The target is a PilZ domain protein from Clostridium.

Target sequence: MDIEQASKKIYDINNLNLNNLIVGEKFYFIKENNISSEGQIVTKYDNCFAVSIFSGQPNYKPVAVNEKVQFIIATKSSAFNCSSQVLGCKIEDGFQLAVLSIPEIANTIERRRDPRLQIVTAVDYYNLPPSADYKTISQVPSLYFKKMKKTFTIDISKSGINIVTYKEDTPPKDGIISLFLEEKLDILASVIRTDFDEVSNNCKTAYEFKDIKKDKWDMLNKFISEKLKNQ

Starting nanobody, numbered sequentially along the chain: QVQLQESGGGSVQAGGSLRLSCVASGSISGITMMDWYRQAPGKQRELVAGIYSFDAAEYGDFVKGRFTISRDNAKNTVYLQMDSLKPEDTAVYYCAALQIRDSDFGIRYWGHGTQVTVSS

Computed backbone of the complex, before any changes:
């Protein structure tokens, strides 16, 4: 509920400074416009702060002393794209601890506009060959629908879906997803991110909708809205 | 890294029409939604219309069928057709784009705004 309300607000960030940082908040390093590592703020000092970074995560890239780093700090209502210099770091027992200088704000960042419904429900999917570049769901050959694998959702929004997927040898680009509400909703979607979970030996794959028929999207939108009211 | 340039604002008599355009340039891969917002003097910025990359559109309640958002993906351009304009539509209109960077976060970019003035 609070996250949904925060995602709809226009973010107005005056200044990010050490008083705005909260120990325990999530922290995301960015390399070459991609999130490289997730961590959290562990300590604040007068002129710097410290973060911890789990080295076992899929996208882990360590930082080095004197490196200029770019990162995202998320709060309950907003997020900041920032830069700092690494003042010191060490690696211990699966974590990298890094001390960073006072952040300089590059941009304000908005959490996703569309609230997510946390729901576990049956869904079918198939990741298309990387060479495929369909623009509409109607262009997708029917044979791919016959190849779909059964799985379940982690969360759904008006513009995306996060599901459990099987590990694949070739990174997928696009996929098709069939969601079963009042009727079958077929979605052409692009893969945003795939995270492998070694504990479950499964992947968590986030998709962004690329094409969905209007009447199906209206049904999905209604379903999400009704479920969010009852939560 | 994404630049948004609005055009098409101006002055018009009540009942008239305007068409706003917004062109996105720069590192535009991953833009999933483009929006129009407006802000009248002394009021908070409010959503006028938004459109997803898959052409689904949403409108603010005050629009009541008078405005239409559309996009041309080949030109990375979003349009706002405004018909039956009223003096209360007078505002600065801002283009915005949401670029997805992660499943949890996107970067929202804003244009500089274009003035729309509707005379009674």
């Amino acid at each position: 509920m609070d996250i949904e309300q925060a995602s709809k607000k226009i973010y107005d960030i005056n200044n990010l400074n050490l008083n705005n940082l909260i120990v325990g908040e999530k922290f995301y390093f960015i390399k070459e416009n991609n999130i490289s590592s997730e961590g959290q703020i562990v300590t604040k000092y007068d002129n710097c702060f410290a973060v911890s970074i789990f080295s076992g995560q899929p996208n882990y890239k360590p930082v080095a002393v004197n490196e200029k780093v770019q990162f995202i700090i998320a709060t309950k209502s907003s997020a900041f794209n920032c830069s700092s210099q690494v003042l010191g770091c060490k690696i211990e027992d699966g974590f990298q601890l890094a001390v960073l200088s006072i952040p300089e704000i590059a941009n304000t960042i908005e959490r996703r506009r569309d609230p997510r419904l946390q729901i576990v429900t049956a869904v079918d999917y198939y990741n298309l060959p990387p060479s495929a570049d369909y623009k509409t769901i109607s262009q997708v050959p029917s044979l791919y629908f016959k190849k779909m694998k059964k799985t379940f959702t982690i969360d759904i929004s008006k513009s995306g879906i996060n599901i459990v997927t099987y590990k694949e040898d070739t990174p997928p680009k696009d996929g098709i997803i069939s969601l079963f509400l009042e009727e079958k909703l077929d979605i052409l979607a692009s893969v945003i991110r795939t995270d492998f979970d070694e504990v479950s030996n499964n992947c968590k794959t986030a998709y962004e909708f690329k094409d969905i028929k209007k009447d199906k999207w209206d049904m999905l939108n209604k379903f999400i809205s009704e479920k969010l009211k009852n939560q | 890294q994404v630049q948004l340039q609005e055009s098409g604002g101006g002055s018009v008599q009540a009942g008239g029409s305007l068409r706003l355009s917004c062109v996105a340039s720069g590192s535009i891969s991953g833009i999933t939604m483009m929006d129009w917002y407006r802000q009248a003097p002394g009021k908070q910025r409010e959503l006028v219309a938004g459109i997803y990359s898959f052409d689904a559109a949403e409108y603010g309640d005050f629009v009541k069928g008078r405005f239409t958002i559309s996009r041309d993906n080949a030109k990375n351009t979003v349009y706002l057709q405004m018909d039956s304009l009223k003096p209360e539509d007078t505002a600065v209109y801002y283009c915005a784009a949401l670029q997805i960077r992660d499943s949890d976060f996107g970067i929202r970019y804003w244009g500089h705004g274009t003035q729309v003035t509707v005379s009674s």

All structures and binding effects described here are computed predictions, and none should be taken as an experimental result.

Round 1 makes three replacements in the nanobody: Asp35Tyr in CDR1, Phe54Tyr in CDR2 and Arg108Leu in CDR3. Predicted binding is weaker than for the starting design, which remains the parent sequence. In the parent, Asp35 forms a salt bridge with the target's Arg113, Arg108 forms one with its Glu110, and Phe54 nestles against its Ser159, Phe209, Ile212 and Trp217. The variant removes both charges and brings a hydroxyl into a largely hydrophobic site. Any of these could hurt, and the variant has no reliable predicted pose to help tell them apart.

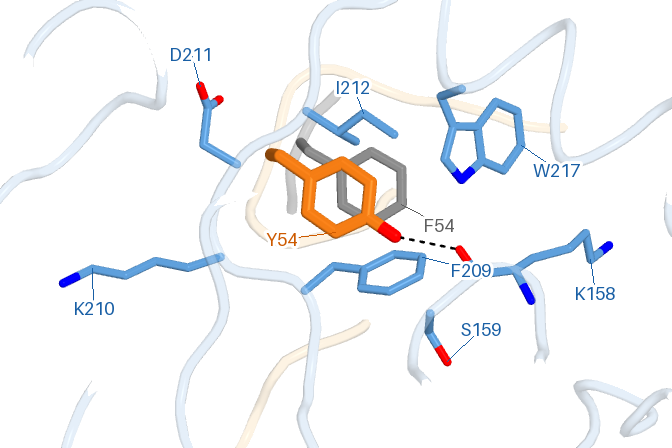
Phe54Tyr near the target's Ser159, Phe209, Ile212 and Trp217, with the old side chain in gray, the new one in orange and target residues in blue. Each close-up shows one of several predicted models, with close polar atoms joined by dashes; the discussion ignores those that don't recur across predictions.

Round 2 tries Thr32Leu alone, in CDR1. It underperforms in silico and is dropped. The binder's Thr32 rests against Glu208, on a strand of the target. Leucine is larger and has no hydroxyl, so it may be a poor neighbor for a carboxylate, although the variant's placement is too uncertain to confirm this.

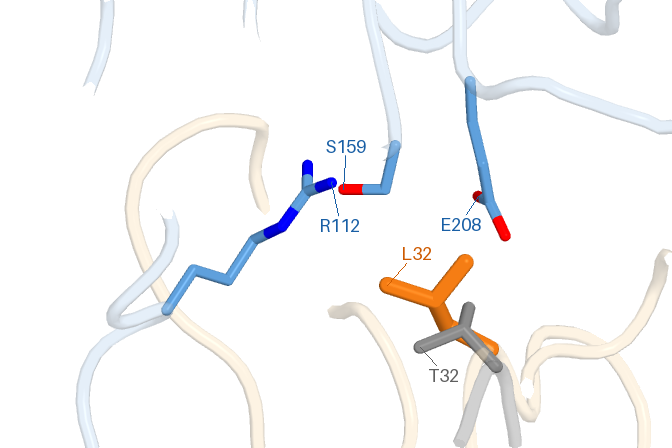
Thr32Leu beside the target's Arg112, Ser159 and Glu208.

Round 3 pairs Tyr52Leu in CDR2 with Phe105Leu in CDR3, and the pair comes out behind in the prediction. Tyr52 donates a hydrogen bond to the target's Asp114 and lays its ring against Ser159 and Trp217, while Phe105 contacts the target's Tyr28 and Arg111. Leucine keeps the hydrophobic character but offers neither a flat aromatic face nor a hydroxyl. No convincing complex emerges, the cost cannot be divided between the two sites, and the parent sequence stays.

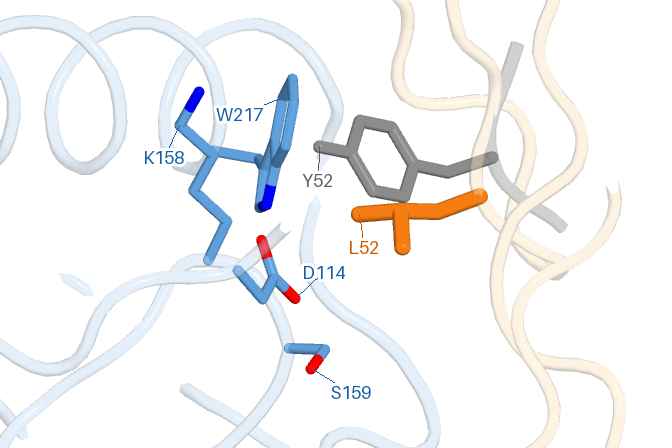
Tyr52Leu among the target's Asp114, Lys158, Ser159 and Trp217.

In round 4, two CDR3 residues change, Asp104Glu and Gly106Asn. Predicted binding is about the same, so neither is carried forward. Glu104 preserves the salt bridge that aspartate made with the target's Arg116 and adds a backbone hydrogen bond with Arg112. Asn106 keeps glycine's backbone hydrogen bond with the target's Glu110, an interaction that needs no particular side chain. Elsewhere, the binder's Phe54 picks up contact with Asp211. The existing interactions survive, which may explain the tie.

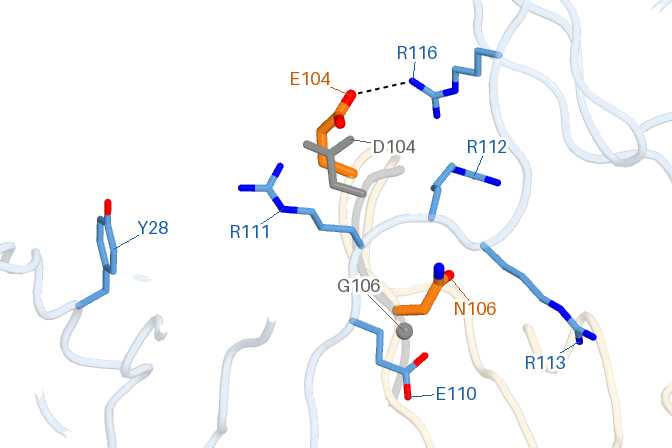
Asp104Glu and Gly106Asn along the target's Glu110, Arg111, Arg112 and Arg116.

Round 5 concentrates on CDR2 with Tyr52Gln, Phe54His and Glu58Ala. The variant underperforms the parent sequence in silico and is set aside. All three original residues touch the target's Trp217, which sits in a helix, and Glu58 also forms salt bridges with Arg113 and Lys158. The replacements make the aromatic positions more polar and remove the acid. With no dependable pose to inspect, the likely reading is that this patch loses both hydrophobic packing and charge pairing.

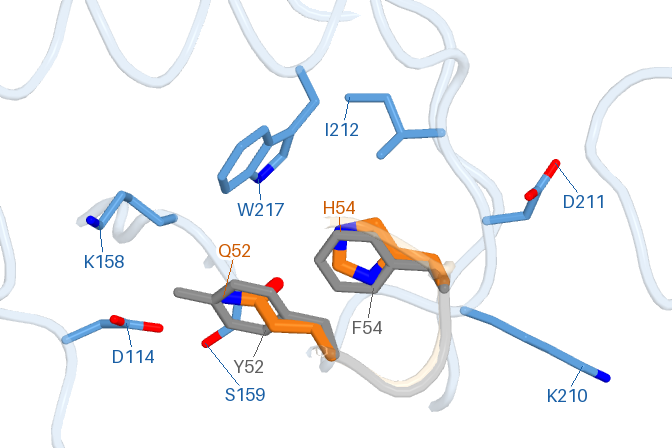
Phe54His and Tyr52Gln, laid onto the parent's pose, near the target's Asp114, Ser159, Ile212 and Trp217.

Round 6 combines Phe54Asn and Glu58Met in CDR2 with Gly106Asn in CDR3. Predicted binding is weaker, and the parent sequence is kept. Asparagine is small and polar for the site Phe54 fills beside the target's Phe209 and Ile212, and methionine cannot replace Glu58's salt bridges. Since Gly106Asn was tolerated in round 4, suspicion falls on the CDR2 changes, though the model cannot settle on a binding mode for this variant.

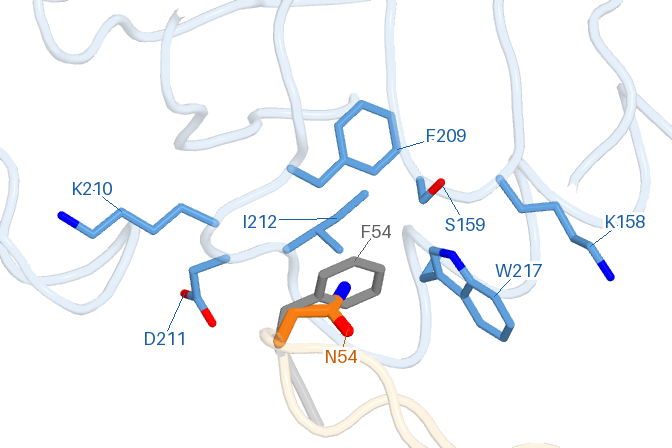
Phe54Asn, overlaid on the parent's pose, with the target's Ser159, Phe209, Ile212 and Trp217.

The replacements in round 7 are Ala56Asp in CDR2 and Asp104Glu in CDR3. Together they come out behind in the prediction and are discarded. The binder's Ala56 sits against the target's Trp217, where aspartate would press a charge onto an aromatic surface. Glu104 was able to keep the Arg116 salt bridge in round 4, making Ala56Asp the likelier cause. That remains an inference, as this variant is not placed with any confidence.

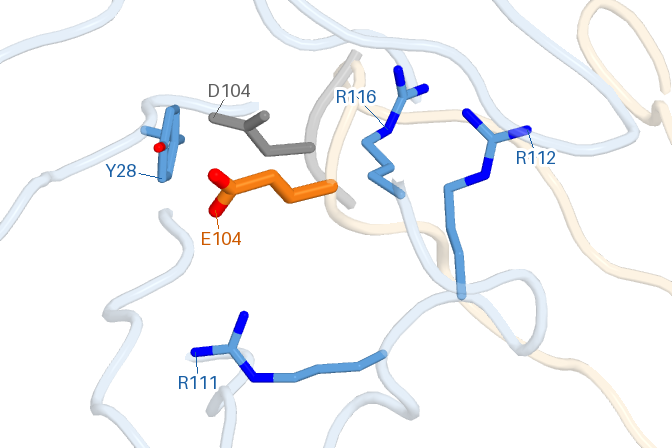
Asp104Glu near the target's Tyr28, Arg111, Arg112 and Arg116.

Round 8 brings Ile100Lys and Phe105Met into CDR3. The variant performs about level with the parent sequence in silico and does not replace it. Position 100 trades contact with the target's Ile192 for a salt bridge with Glu208. Met105 gives up the ring's packing against Tyr28 and Arg111 but forms a backbone hydrogen bond with Arg111. Meanwhile, the binder's Asp102 loses its salt bridge with Arg193, and Ser103 loses its hydrogen bond to Arg112. Gains and losses appear to cancel.

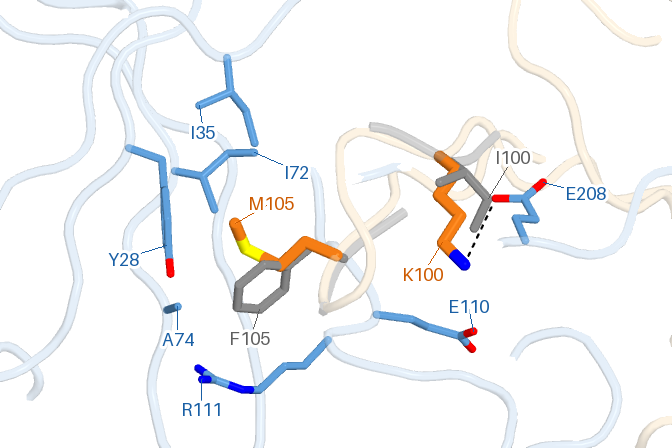
Phe105Met and Ile100Lys with the target's Tyr28, Arg111 and Glu208.

Round 9 tests Gly50Glu in CDR2 together with Phe105Leu and Arg108Lys in CDR3. Predicted binding is weaker, so the parent sequence stands. Gly50 only grazes the target's Arg113. A glutamate there might seem a natural partner, but it needs far more room than glycine. Leu105 also removes the ring that meets the target's Tyr28, while Lys108 retains the charge facing Glu110. Crowding at position 50 is plausible, but no trustworthy pose is available to check it.

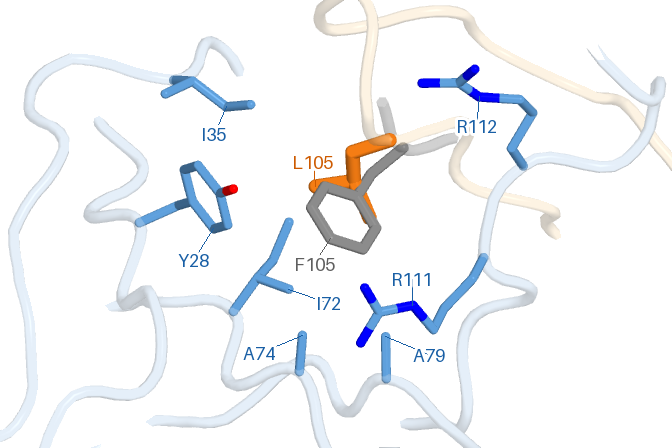
Phe105Leu near the target's Tyr28, Ile35, Ile72 and Arg111.

Round 10 makes a single CDR1 replacement, Asp35Leu. It comes out behind in the prediction and is not kept. Leucine is roughly aspartate's shape but cannot form its salt bridge with the target's Arg113, and the modelled complex becomes uncertain. This isolates a position also changed in round 1, and suggests that the binder needs a negative charge here.

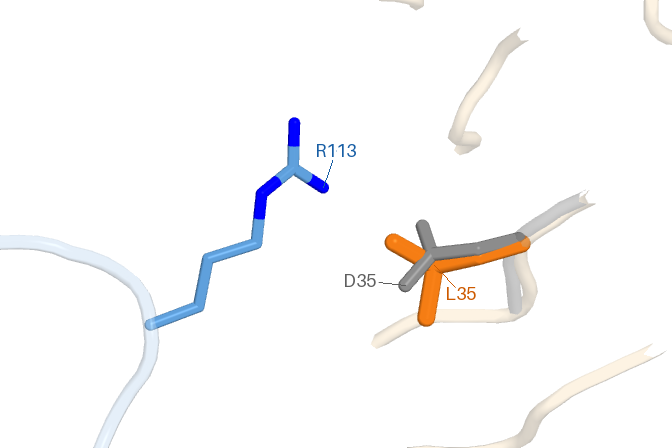
Asp35Leu, laid onto the parent's pose, beside the target's Arg113.

Round 11 changes Ser103Glu in CDR3. Predicted binding is stronger, and the variant becomes the parent sequence. Serine made backbone hydrogen bonds with the target's Arg112 and Arg116. Glutamate keeps the one with Arg116, lies against Arg116, Arg193 and Ala206, and forms a salt bridge with Arg193. The gain belongs to this replacement alone, probably because a longer, acidic side chain can both fill the space and pair with the arginine.

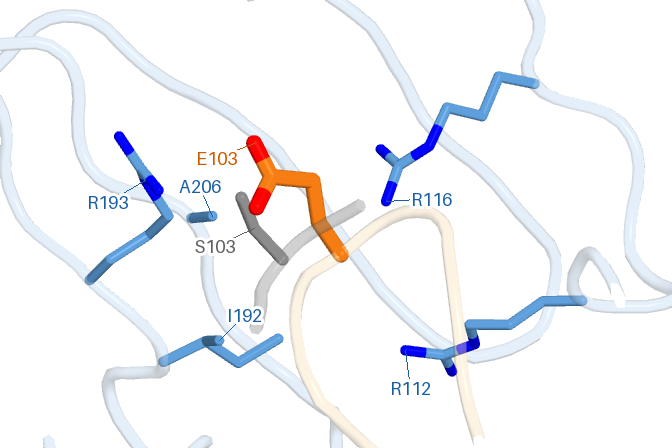
Ser103Glu among the target's Arg112, Arg116, Arg193 and Ala206.

Round 12 applies Ser29Gly in CDR1, Phe54Ser in CDR2 and Asp102Ser in CDR3. The variant underperforms the new parent sequence by a wide margin in silico and is dropped. Ser29 has no consistent contact with the target, and Asp102 now only brushes it. Phe54, by contrast, fills the site at the target's Phe209, Ile212 and Trp217, which serine would leave mostly empty. That is the most plausible cause, although the changes come together and yield no reliable pose.

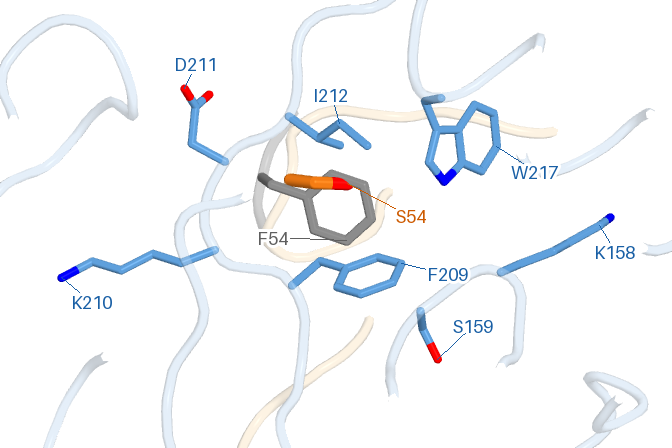
Phe54Ser facing the target's Ser159, Phe209, Ile212 and Trp217.

In round 13, CDR3 receives Ile100Arg and Gly106Tyr. The pair comes out ahead in the prediction and joins Glu103 in the parent sequence. Arg100 keeps isoleucine's contact with the target's Ile192 while reaching Glu208 for a salt bridge, whereas lysine in round 8 exchanged one for the other. Tyr106 retains the backbone hydrogen bond with Glu110 and adds packing against Arg112. The binder's Asp104 also gains a salt bridge with Arg112, while Glu103 loses its backbone hydrogen bond to Arg116. Both replacements add to what was already there, and either could account for the improvement.

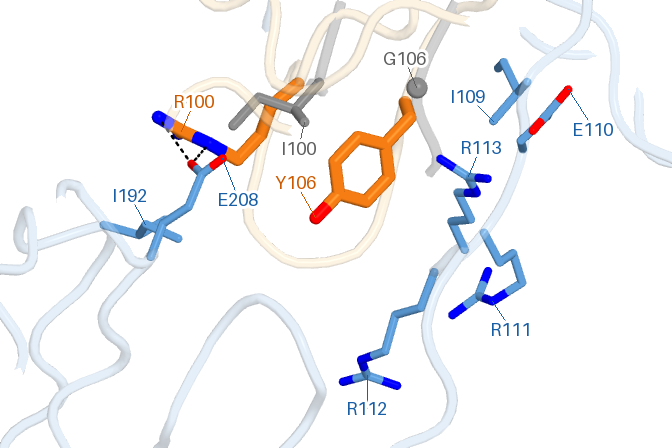
Gly106Tyr and Ile100Arg with the target's Glu110, Arg112, Ile192 and Glu208.

Round 14 tries Arg108Lys alone in CDR3. Predicted binding is essentially unchanged, and the parent sequence keeps its arginine. Both side chains lie against the target's Glu110 and form a salt bridge with it. Lysine avoids arginine's close approach to the like-charged Arg113, without evident benefit. Either basic residue seems to serve, which also makes this replacement an unlikely cause of the loss in round 9.

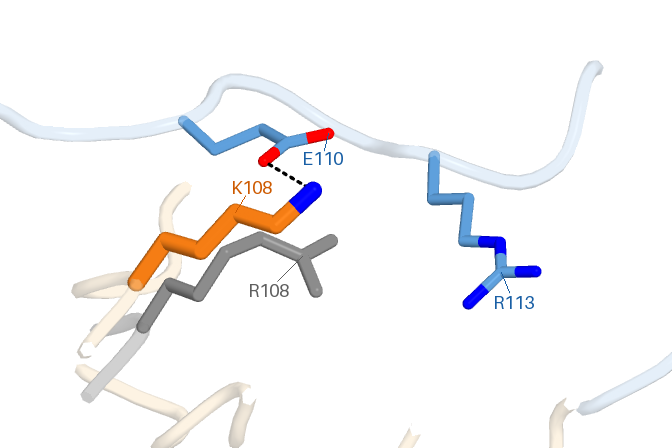
Arg108Lys between the target's Glu110 and Arg113.

Round 15 alters CDR3 with Arg101Ile, Asp102Gly and Asp104Glu. Predicted binding is much stronger, and all three are carried forward. Arg101 made a hydrogen bond to the target's Asn33, whereas Ile101 settles against Tyr28, Ile35 and Ile72, a hydrophobic patch on the target's strands. Asp102 had no stable contact, and Gly102 only skims Ile192, though its flexibility may help the loop rearrange. Glu104 loses aspartate's salt bridge and backbone hydrogen bond with Arg112 and makes only glancing contact.

The whole pose shifts as well. The binder's Met33 and Asp35 switch from the target's Arg113 to Arg112, with Asp35 forming a new salt bridge there, and Thr32 leaves Glu208. The hydrophobic contact at position 101 is an attractive explanation, but it cannot be separated from the other replacements or from this movement.

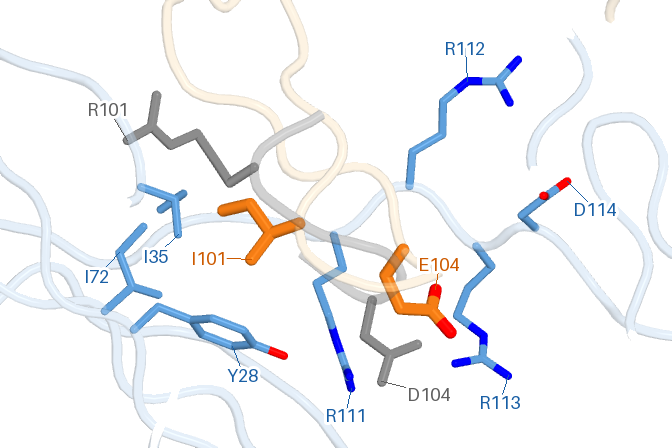
Arg101Ile and Asp104Glu with the target's Tyr28, Ile35, Ile72, Arg112 and Arg113.

The round 15 design is the best overall, with a confidently modelled interface and far stronger predicted binding than the start. It carries Ile100Arg, Arg101Ile, Asp102Gly, Ser103Glu, Asp104Glu and Gly106Tyr, all in CDR3.

Final sequence: QVQLQESGGGSVQAGGSLRLSCVASGSISGITMMDWYRQAPGKQRELVAGIYSFDAAEYGDFVKGRFTISRDNAKNTVYLQMDSLKPEDTAVYYCAALQRIGEEFYIRYWGHGTQVTVSS

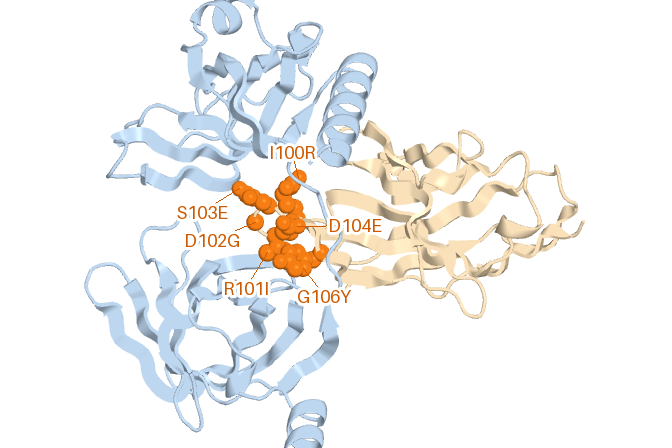
The whole final complex, with the target in pale blue, the binder in pale orange and side chains that differ from the start as orange spheres.

Against this target, the predictions favor hydrophobic side chains in two areas. In CDR2, the binder's aromatic Tyr52 and Phe54 and small Ala56 cover the target's Trp217, with Phe54 extending to Phe209 and Ile212. In CDR3, Ile101 meets the target's Tyr28, Ile35 and Ile72, and Tyr106 meets Ala74, Ala79, Ile109 and Arg111. The binder's Phe105 and Ile107 hold the target's loop through backbone hydrogen bonds with Arg112 and Glu110.

They also favor matched charges around that packing. The binder's acidic Asp35 and Glu58 engage the target's Arg112, with Glu58 also reaching Lys158, and Glu103 pairs with Arg116 and Arg193. On the basic side, the binder's Arg100 pairs with Glu208 and framework Arg45 with Glu110.

The predictions argue against leucine at binder position 32 and against removing the acid at 35. Less directly, since these changes always came with others, they discourage smaller or more polar residues at 52 and 54, loss of the acid at 58, and new acids at 50 or 56.